Q: The target is an antibiotic biosynthesis monooxygenase from an unclassified Chloroflexota bacterium, possibly a single domain of it.

Target: MITLTAKLTAAEGKADAMQAALVKMIAEVQAKEPGVMQYALHSVEGQPGVFFFYEQYADDAAFAAHRTTDHMKAFGAALGDLMDGRMELTRLNYIDGVKR

Starting minibinder, 94 residues: MSELERLKEALREVIRNYGEGDPELLREMEEAFEEVEDRGEDAEEFAEEFLERLVRKVSLKDALGFMVYAMTQIEGPYADASARVMRRYRRYLR

Where is the site?

A: It centres on a helical stretch of the target from R67 to G80 and the following loop, D81 to M87, faced mainly by binder helices 4 and 5. All structures and outcomes here come from comparing computed predictions, not from measurement.

Q: The first step is R87M, in helix 5, where the arginine forms a salt bridge with target D84. Is it an upgrade?

A: No, a predicted downgrade, so the start remains the running best. The variant cannot be placed reliably on the target. Methionine cannot pair with a carboxylate, which probably explains the cost.

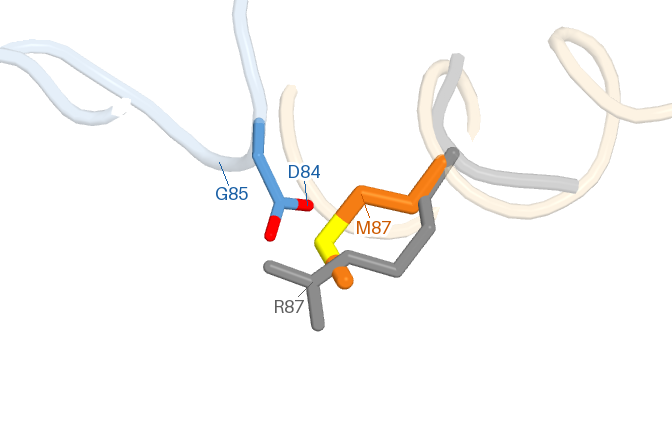
R87M near target D84 and G85, with the old side chain gray, the new one orange and target residues blue. Throughout, dashed lines are the polar contacts of just the one model drawn; the text follows the consensus of the predictions, so the two can differ.

Q: Binder L64, in helix 4, rests on target G80, and loop residue E75 grazes target R86 and L89. Does L64F/E75G impair binding?

A: No, it improves predicted binding, and both edits enter the running best. F64 still covers G80, while G75 has no stable contact. Binder N17 and Y18 take over from E13 at target K73, binder Y69 hydrogen-bonds to the backbone of target R67, and binder K61 stops packing against target D81. A flat ring may suit the exposed backbone at a glycine, but neither edit can be credited alone.

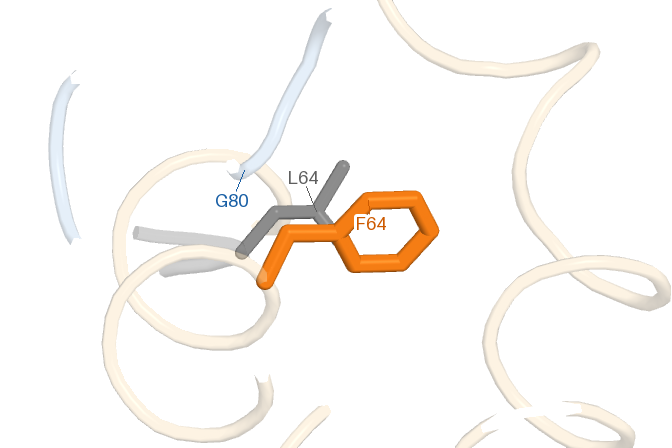
L64F beside target G80.

Q: Binder F64 covers target G80, and A83 in helix 5 sits against target G85. Does F64L/A83K weaken or strengthen the grip?

A: It greatly weakens the modelled grip, leaving no trustworthy binding arrangement. Lysine may be too long for the space alanine fills, though the ring at 64 disappears at the same time.

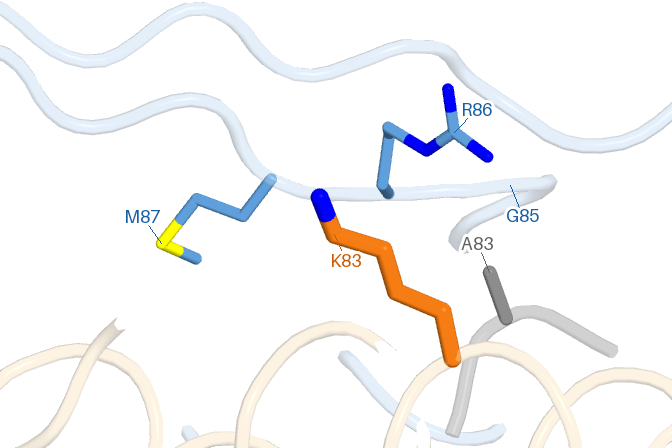
A83K with target G85, R86 and M87.

Q: Y69, in helix 4, lies against target M72 and K73 and bonds to the R67 backbone. Is Y69W harmful or helpful?

A: Harmful, by prediction. Tryptophan keeps those contacts and adds packing on target R67 and T68, but binder Q73 loses a backbone hydrogen bond to R67. The larger ring may nudge its neighbour out of position.

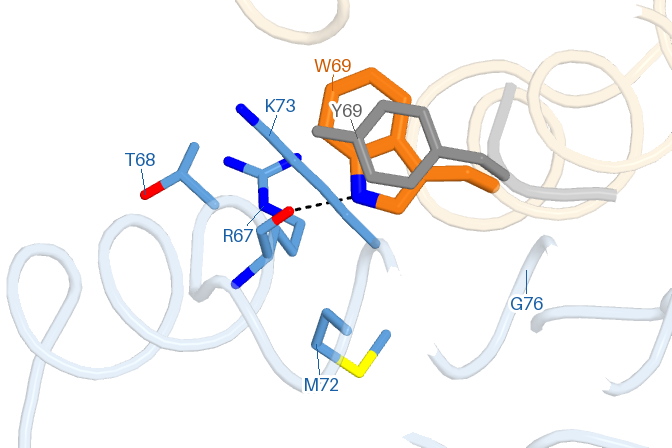
Y69W among target R67, T68, M72 and K73.

Q: T72 in helix 4 touches target M72 and M87. R90 in helix 5 touches target A11 and hydrogen-bonds to the target backbone at G80, D81 and M83. In what direction, if any, would T72V/R90F move binding?

A: Sharply downward in the prediction, with no dependable placement. Phenylalanine's side chain cannot donate arginine's hydrogen bonds, and valine lacks threonine's hydroxyl. Either change could contribute.

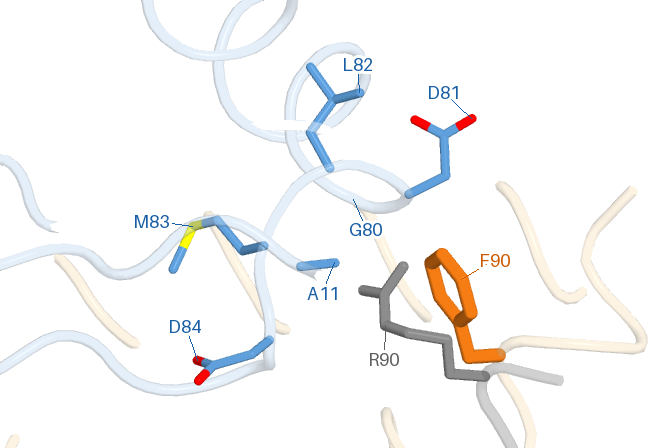
R90F near target A11, G80, D81 and M83.

Q: Binder F64 meets target G80, while Y69 meets target R67, M72 and K73. Is F64M/Y69T a gain, loss or wash?

A: A computed loss. M64 still reaches G80, but T69 only brushes target M72, K73 and G76. The backbone bond to K73 shifts from binder N17 to Y18, and contacts form with target M83 and D84. Threonine seems too short to replace tyrosine, although the edit at 64 may share the blame.

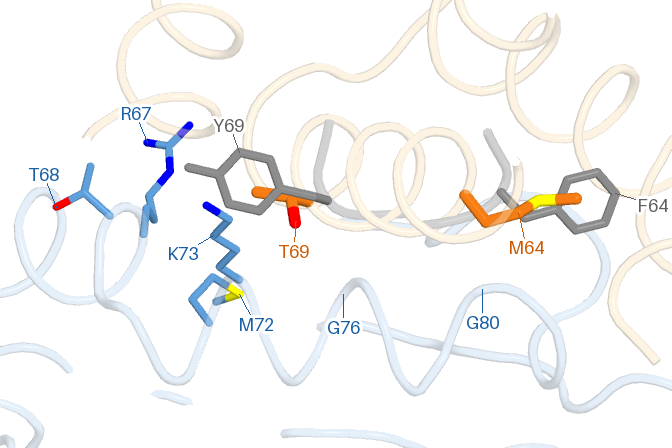
F64M/Y69T with target R67, M72, K73, G76 and G80.

Q: G65, in helix 4, lightly touches target G76, A77 and G80. Is G65Y an upgrade?

A: No, a large predicted downgrade, and no convincing complex emerges. The binder and target helices approach closely at these small residues, probably leaving no room for a ring.

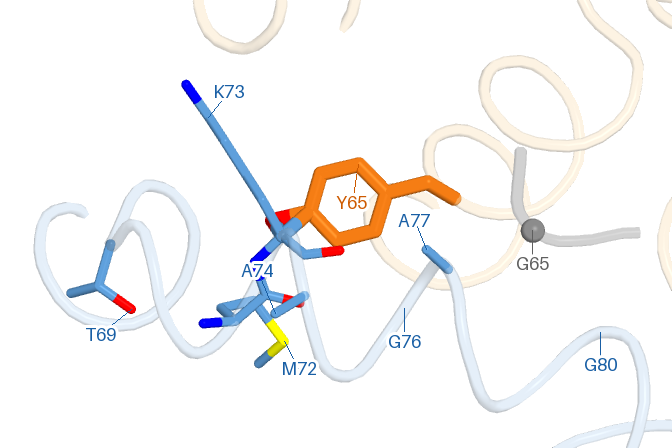
G65Y facing target G76, A77 and G80.

Q: M71, also in helix 4, leans on target M87. Does M71Q impair binding?

A: No, modelled binding improves, and M71Q joins the running best. Glutamine keeps the packing and hydrogen-bonds to the M87 backbone. Salt bridges also appear from binder E20 to target K73 and binder R87 to target D84. The amide likely helps by satisfying exposed loop backbone while retaining much of methionine's reach.

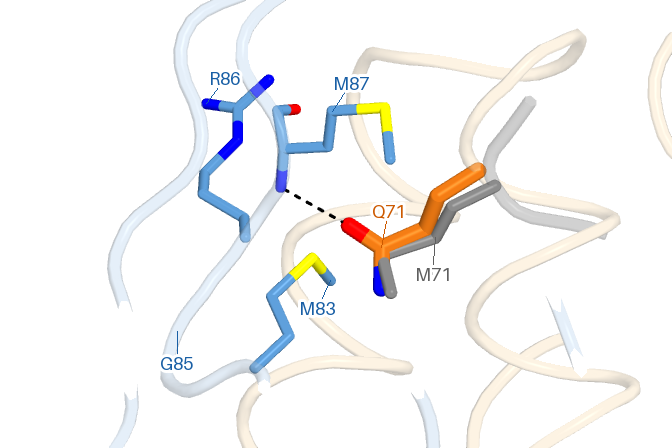
M71Q beside target M83, G85, R86 and M87.

Q: Y18 in helix 1 rests on target K73, and L93 in the terminal loop on target D81. Does Y18M/L93N weaken or strengthen the grip?

A: Neither; the expected grip is essentially unchanged, and the edits are dropped. Both new residues only skim the target, suggesting that these peripheral contacts contribute little.

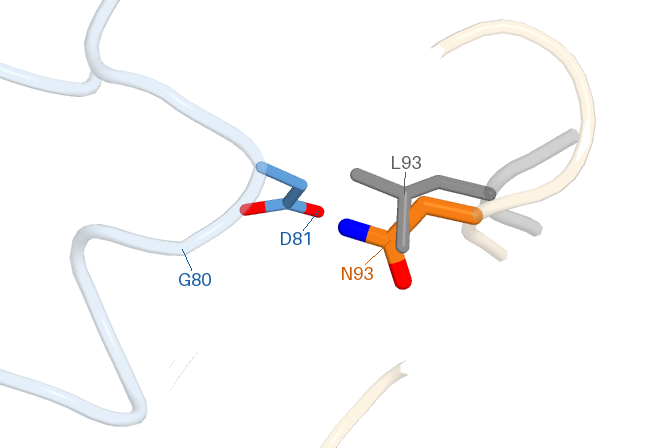
L93N near target G80 and D81.

Q: Binder loop residues D22 and E37 have no lasting target contact. Is D22N/E37V harmful or helpful?

A: Roughly neutral in the prediction, so the running best stands. The replacements do not engage the target either, which probably explains why removing these charges matters so little.

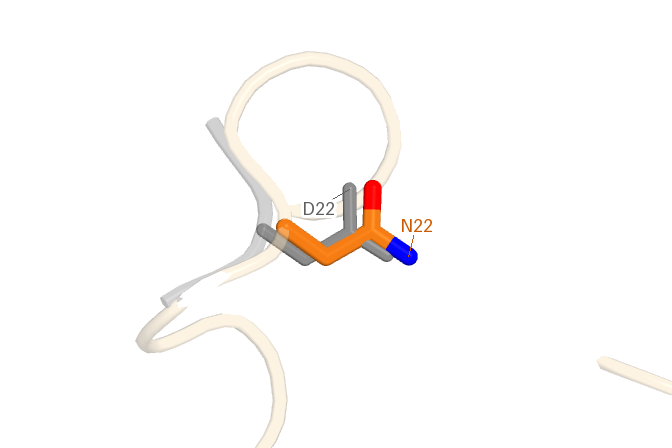
D22N, with no target residue near enough to draw.

Q: L51 in helix 3 makes no stable target contact, while M86 in helix 5 grazes target G80 and M83. Which way, if any, would L51S/M86R move binding?

A: Upward, as computed, and both edits pass into the running best. S51 stays off the target, and the binder's new R86 hydrogen-bonds to the backbone of target G85. Binder Q71 gains packing on target R86, and binder T72 bonds to target R67 as Y69 lets go of it. The binder's E20 salt bridge is lost. The arginine looks the likelier contributor, but no variant separates the two.

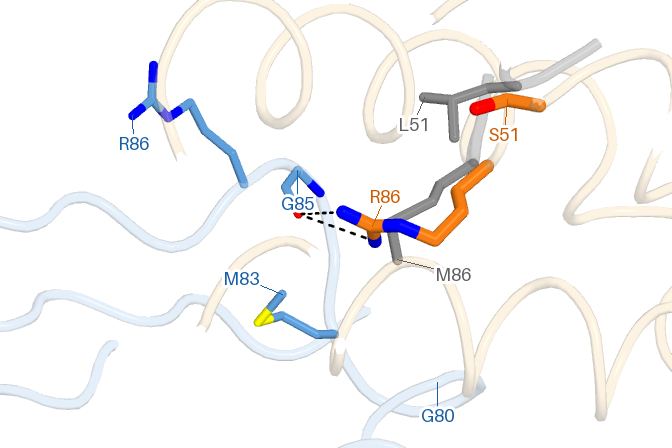
L51S/M86R with target G80, M83, G85 and R86.

Q: R91, in helix 5, has no consistent partner on the target. Quick check on R91P: gain, loss or wash?

A: A predicted wash, and it is not kept. Proline finds no partner either, and binder T72 loses its bond to target R67. Proline usually disrupts helices, but may be tolerated this near the chain's end.

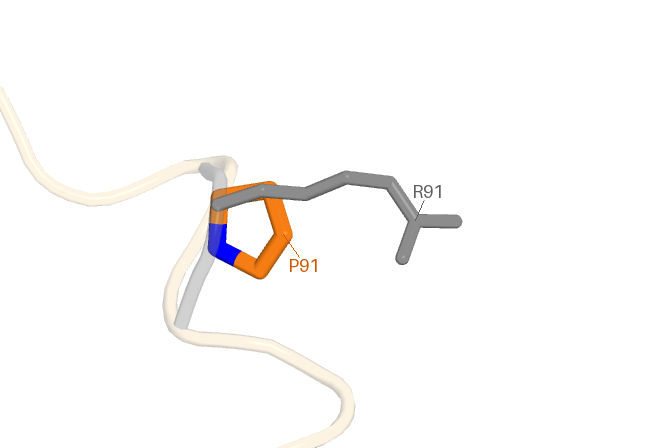
R91P, with no target residue within drawing range.

Q: Neither G21, in a binder loop, nor E28, in helix 2, holds onto the target. Is G21D/E28A an upgrade?

A: No, more of a sidegrade by prediction, leaving the running best as it is. Both positions remain unengaged. Binder E20 pairs with target K73 but also approaches the negative target D70, so attraction and repulsion may cancel.

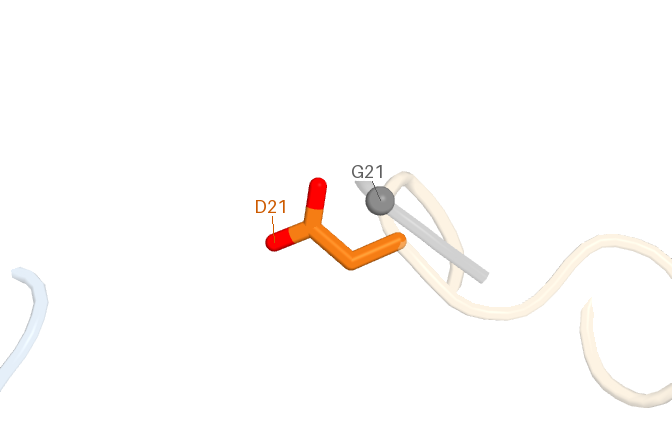
G21D, with no target residue close enough to show.

Q: Binder loop residue V58 also lacks a steady contact. Does V58A impair binding?

A: No; predicted binding is left intact, though the edit is not carried forward. Alanine likewise stays off the target, so trimming here presumably leaves the interface undisturbed.

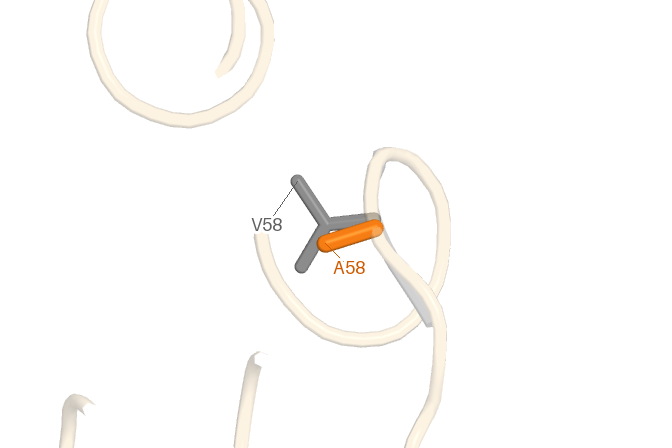
V58A, with no target residue near enough to appear.

Q: Q73 in helix 4 packs and hydrogen-bonds with target R67. Binder R90 now touches target A11 and bonds to the D81 backbone. Does Q73T/R90Y weaken or strengthen the grip?

A: It weakens the computed grip. Y90 keeps arginine's contacts and adds packing on D81, but T73 hardly reaches R67. Binder T72 also loses its R67 bond, although the Y69 bond and E20 salt bridge return. Shortening residue 73 is a plausible cause, but losing the charge at 90 may matter too.

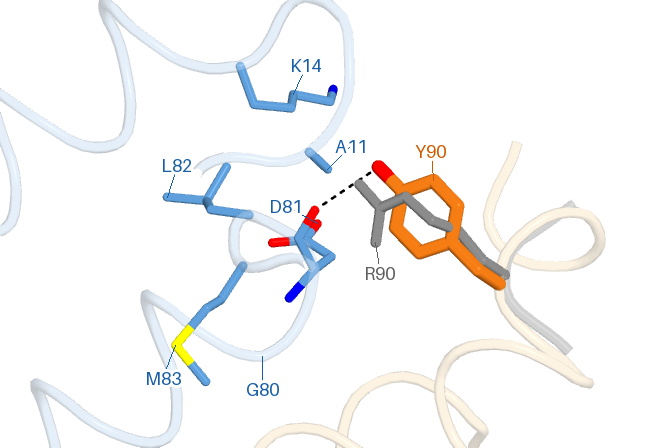
R90Y among target A11, K14, G80 and D81.

Q: Binder Y18 touches target K73, and Q71 lies against target R86 and M87, bonding to the latter's backbone. Is Y18L/Q71V harmful or helpful?

A: Very harmful in the prediction, with no reliable docking. Valine has neither glutamine's reach nor its amide. Since position 18 tolerates methionine, suspicion falls mainly on Q71V, without clearing Y18L.

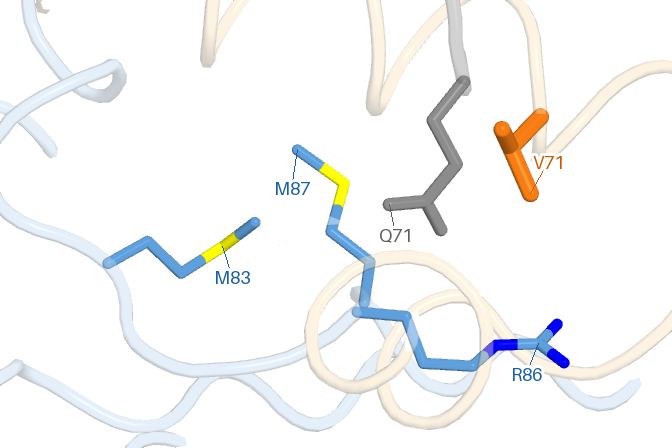
Q71V laid onto the earlier design's pose, beside target M83, R86 and M87.

Q: A79 in helix 5 sits against target R86, while binder R90 contacts target A11 and D81. In what direction, if any, would A79Y/R90E move binding?

A: Far downward, as modelled. Y79 keeps its packing and bonds to the backbone of target L89, and binder R86 gains contacts with target G80 and M83. However, E90 lies near the like-charged target D84, and binder Q71 loses its hold on the target loop. Both repulsion and displacement by the bulky tyrosine are plausible.

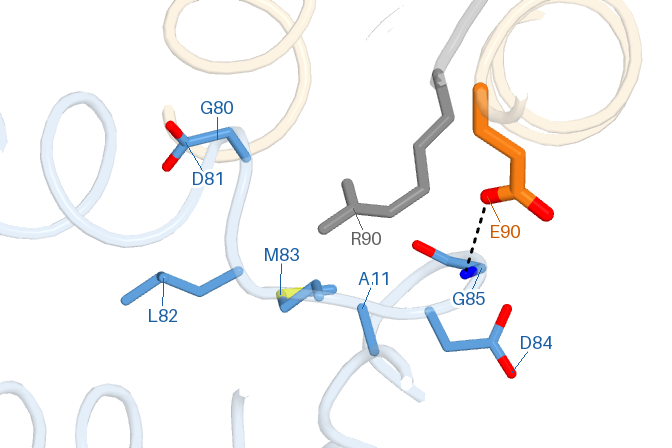
R90E near target A11, D81 and D84.

Q: Which design is best overall?

A: The one carrying L51S/L64F/M71Q/E75G/M86R. Its predicted binding is far better than the start's, and its interface is modelled with confidence.

Final sequence: MSELERLKEALREVIRNYGEGDPELLREMEEAFEEVEDRGEDAEEFAEEFSERLVRKVSLKDAFGFMVYAQTQIGGPYADASARVRRRYRRYLR

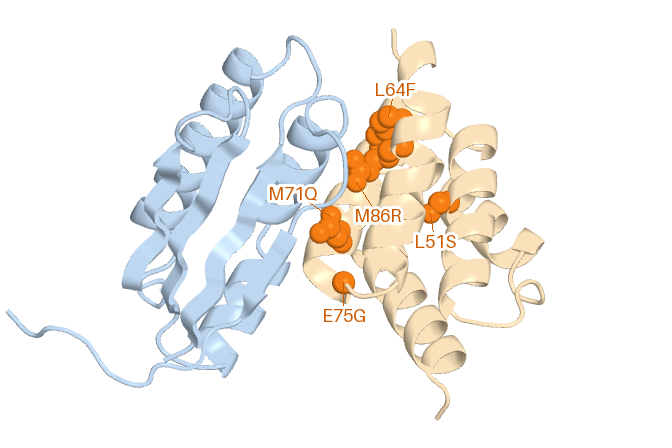
The whole final complex, with the target pale blue, the binder pale orange and side chains that differ from the start as orange spheres.

Q: What does this target want from a binder?

A: Against the target's helical stretch, the predictions favor a close fit from helix 4: phenylalanine at 64, tiny glycine at 65, hydrophobic V68, tyrosine at 69, and polar T72 and Q73 by target R67. Along the target loop, they favor side chains that hydrogen-bond to backbone, namely binder Q71, R86 and R90, with salt bridges from binder R87 to target D84, K61 to target D81, and D80 to target R86.

They disfavor bulk at binder position 65, tryptophan at 69 and losing the arginine at 87. Less certainly, because the evidence comes from paired edits, they argue against enlarging A79 or A83, shortening 69, 71 or 73, and placing a negative charge near target D84. Edits confined to positions away from the interface make little predicted difference.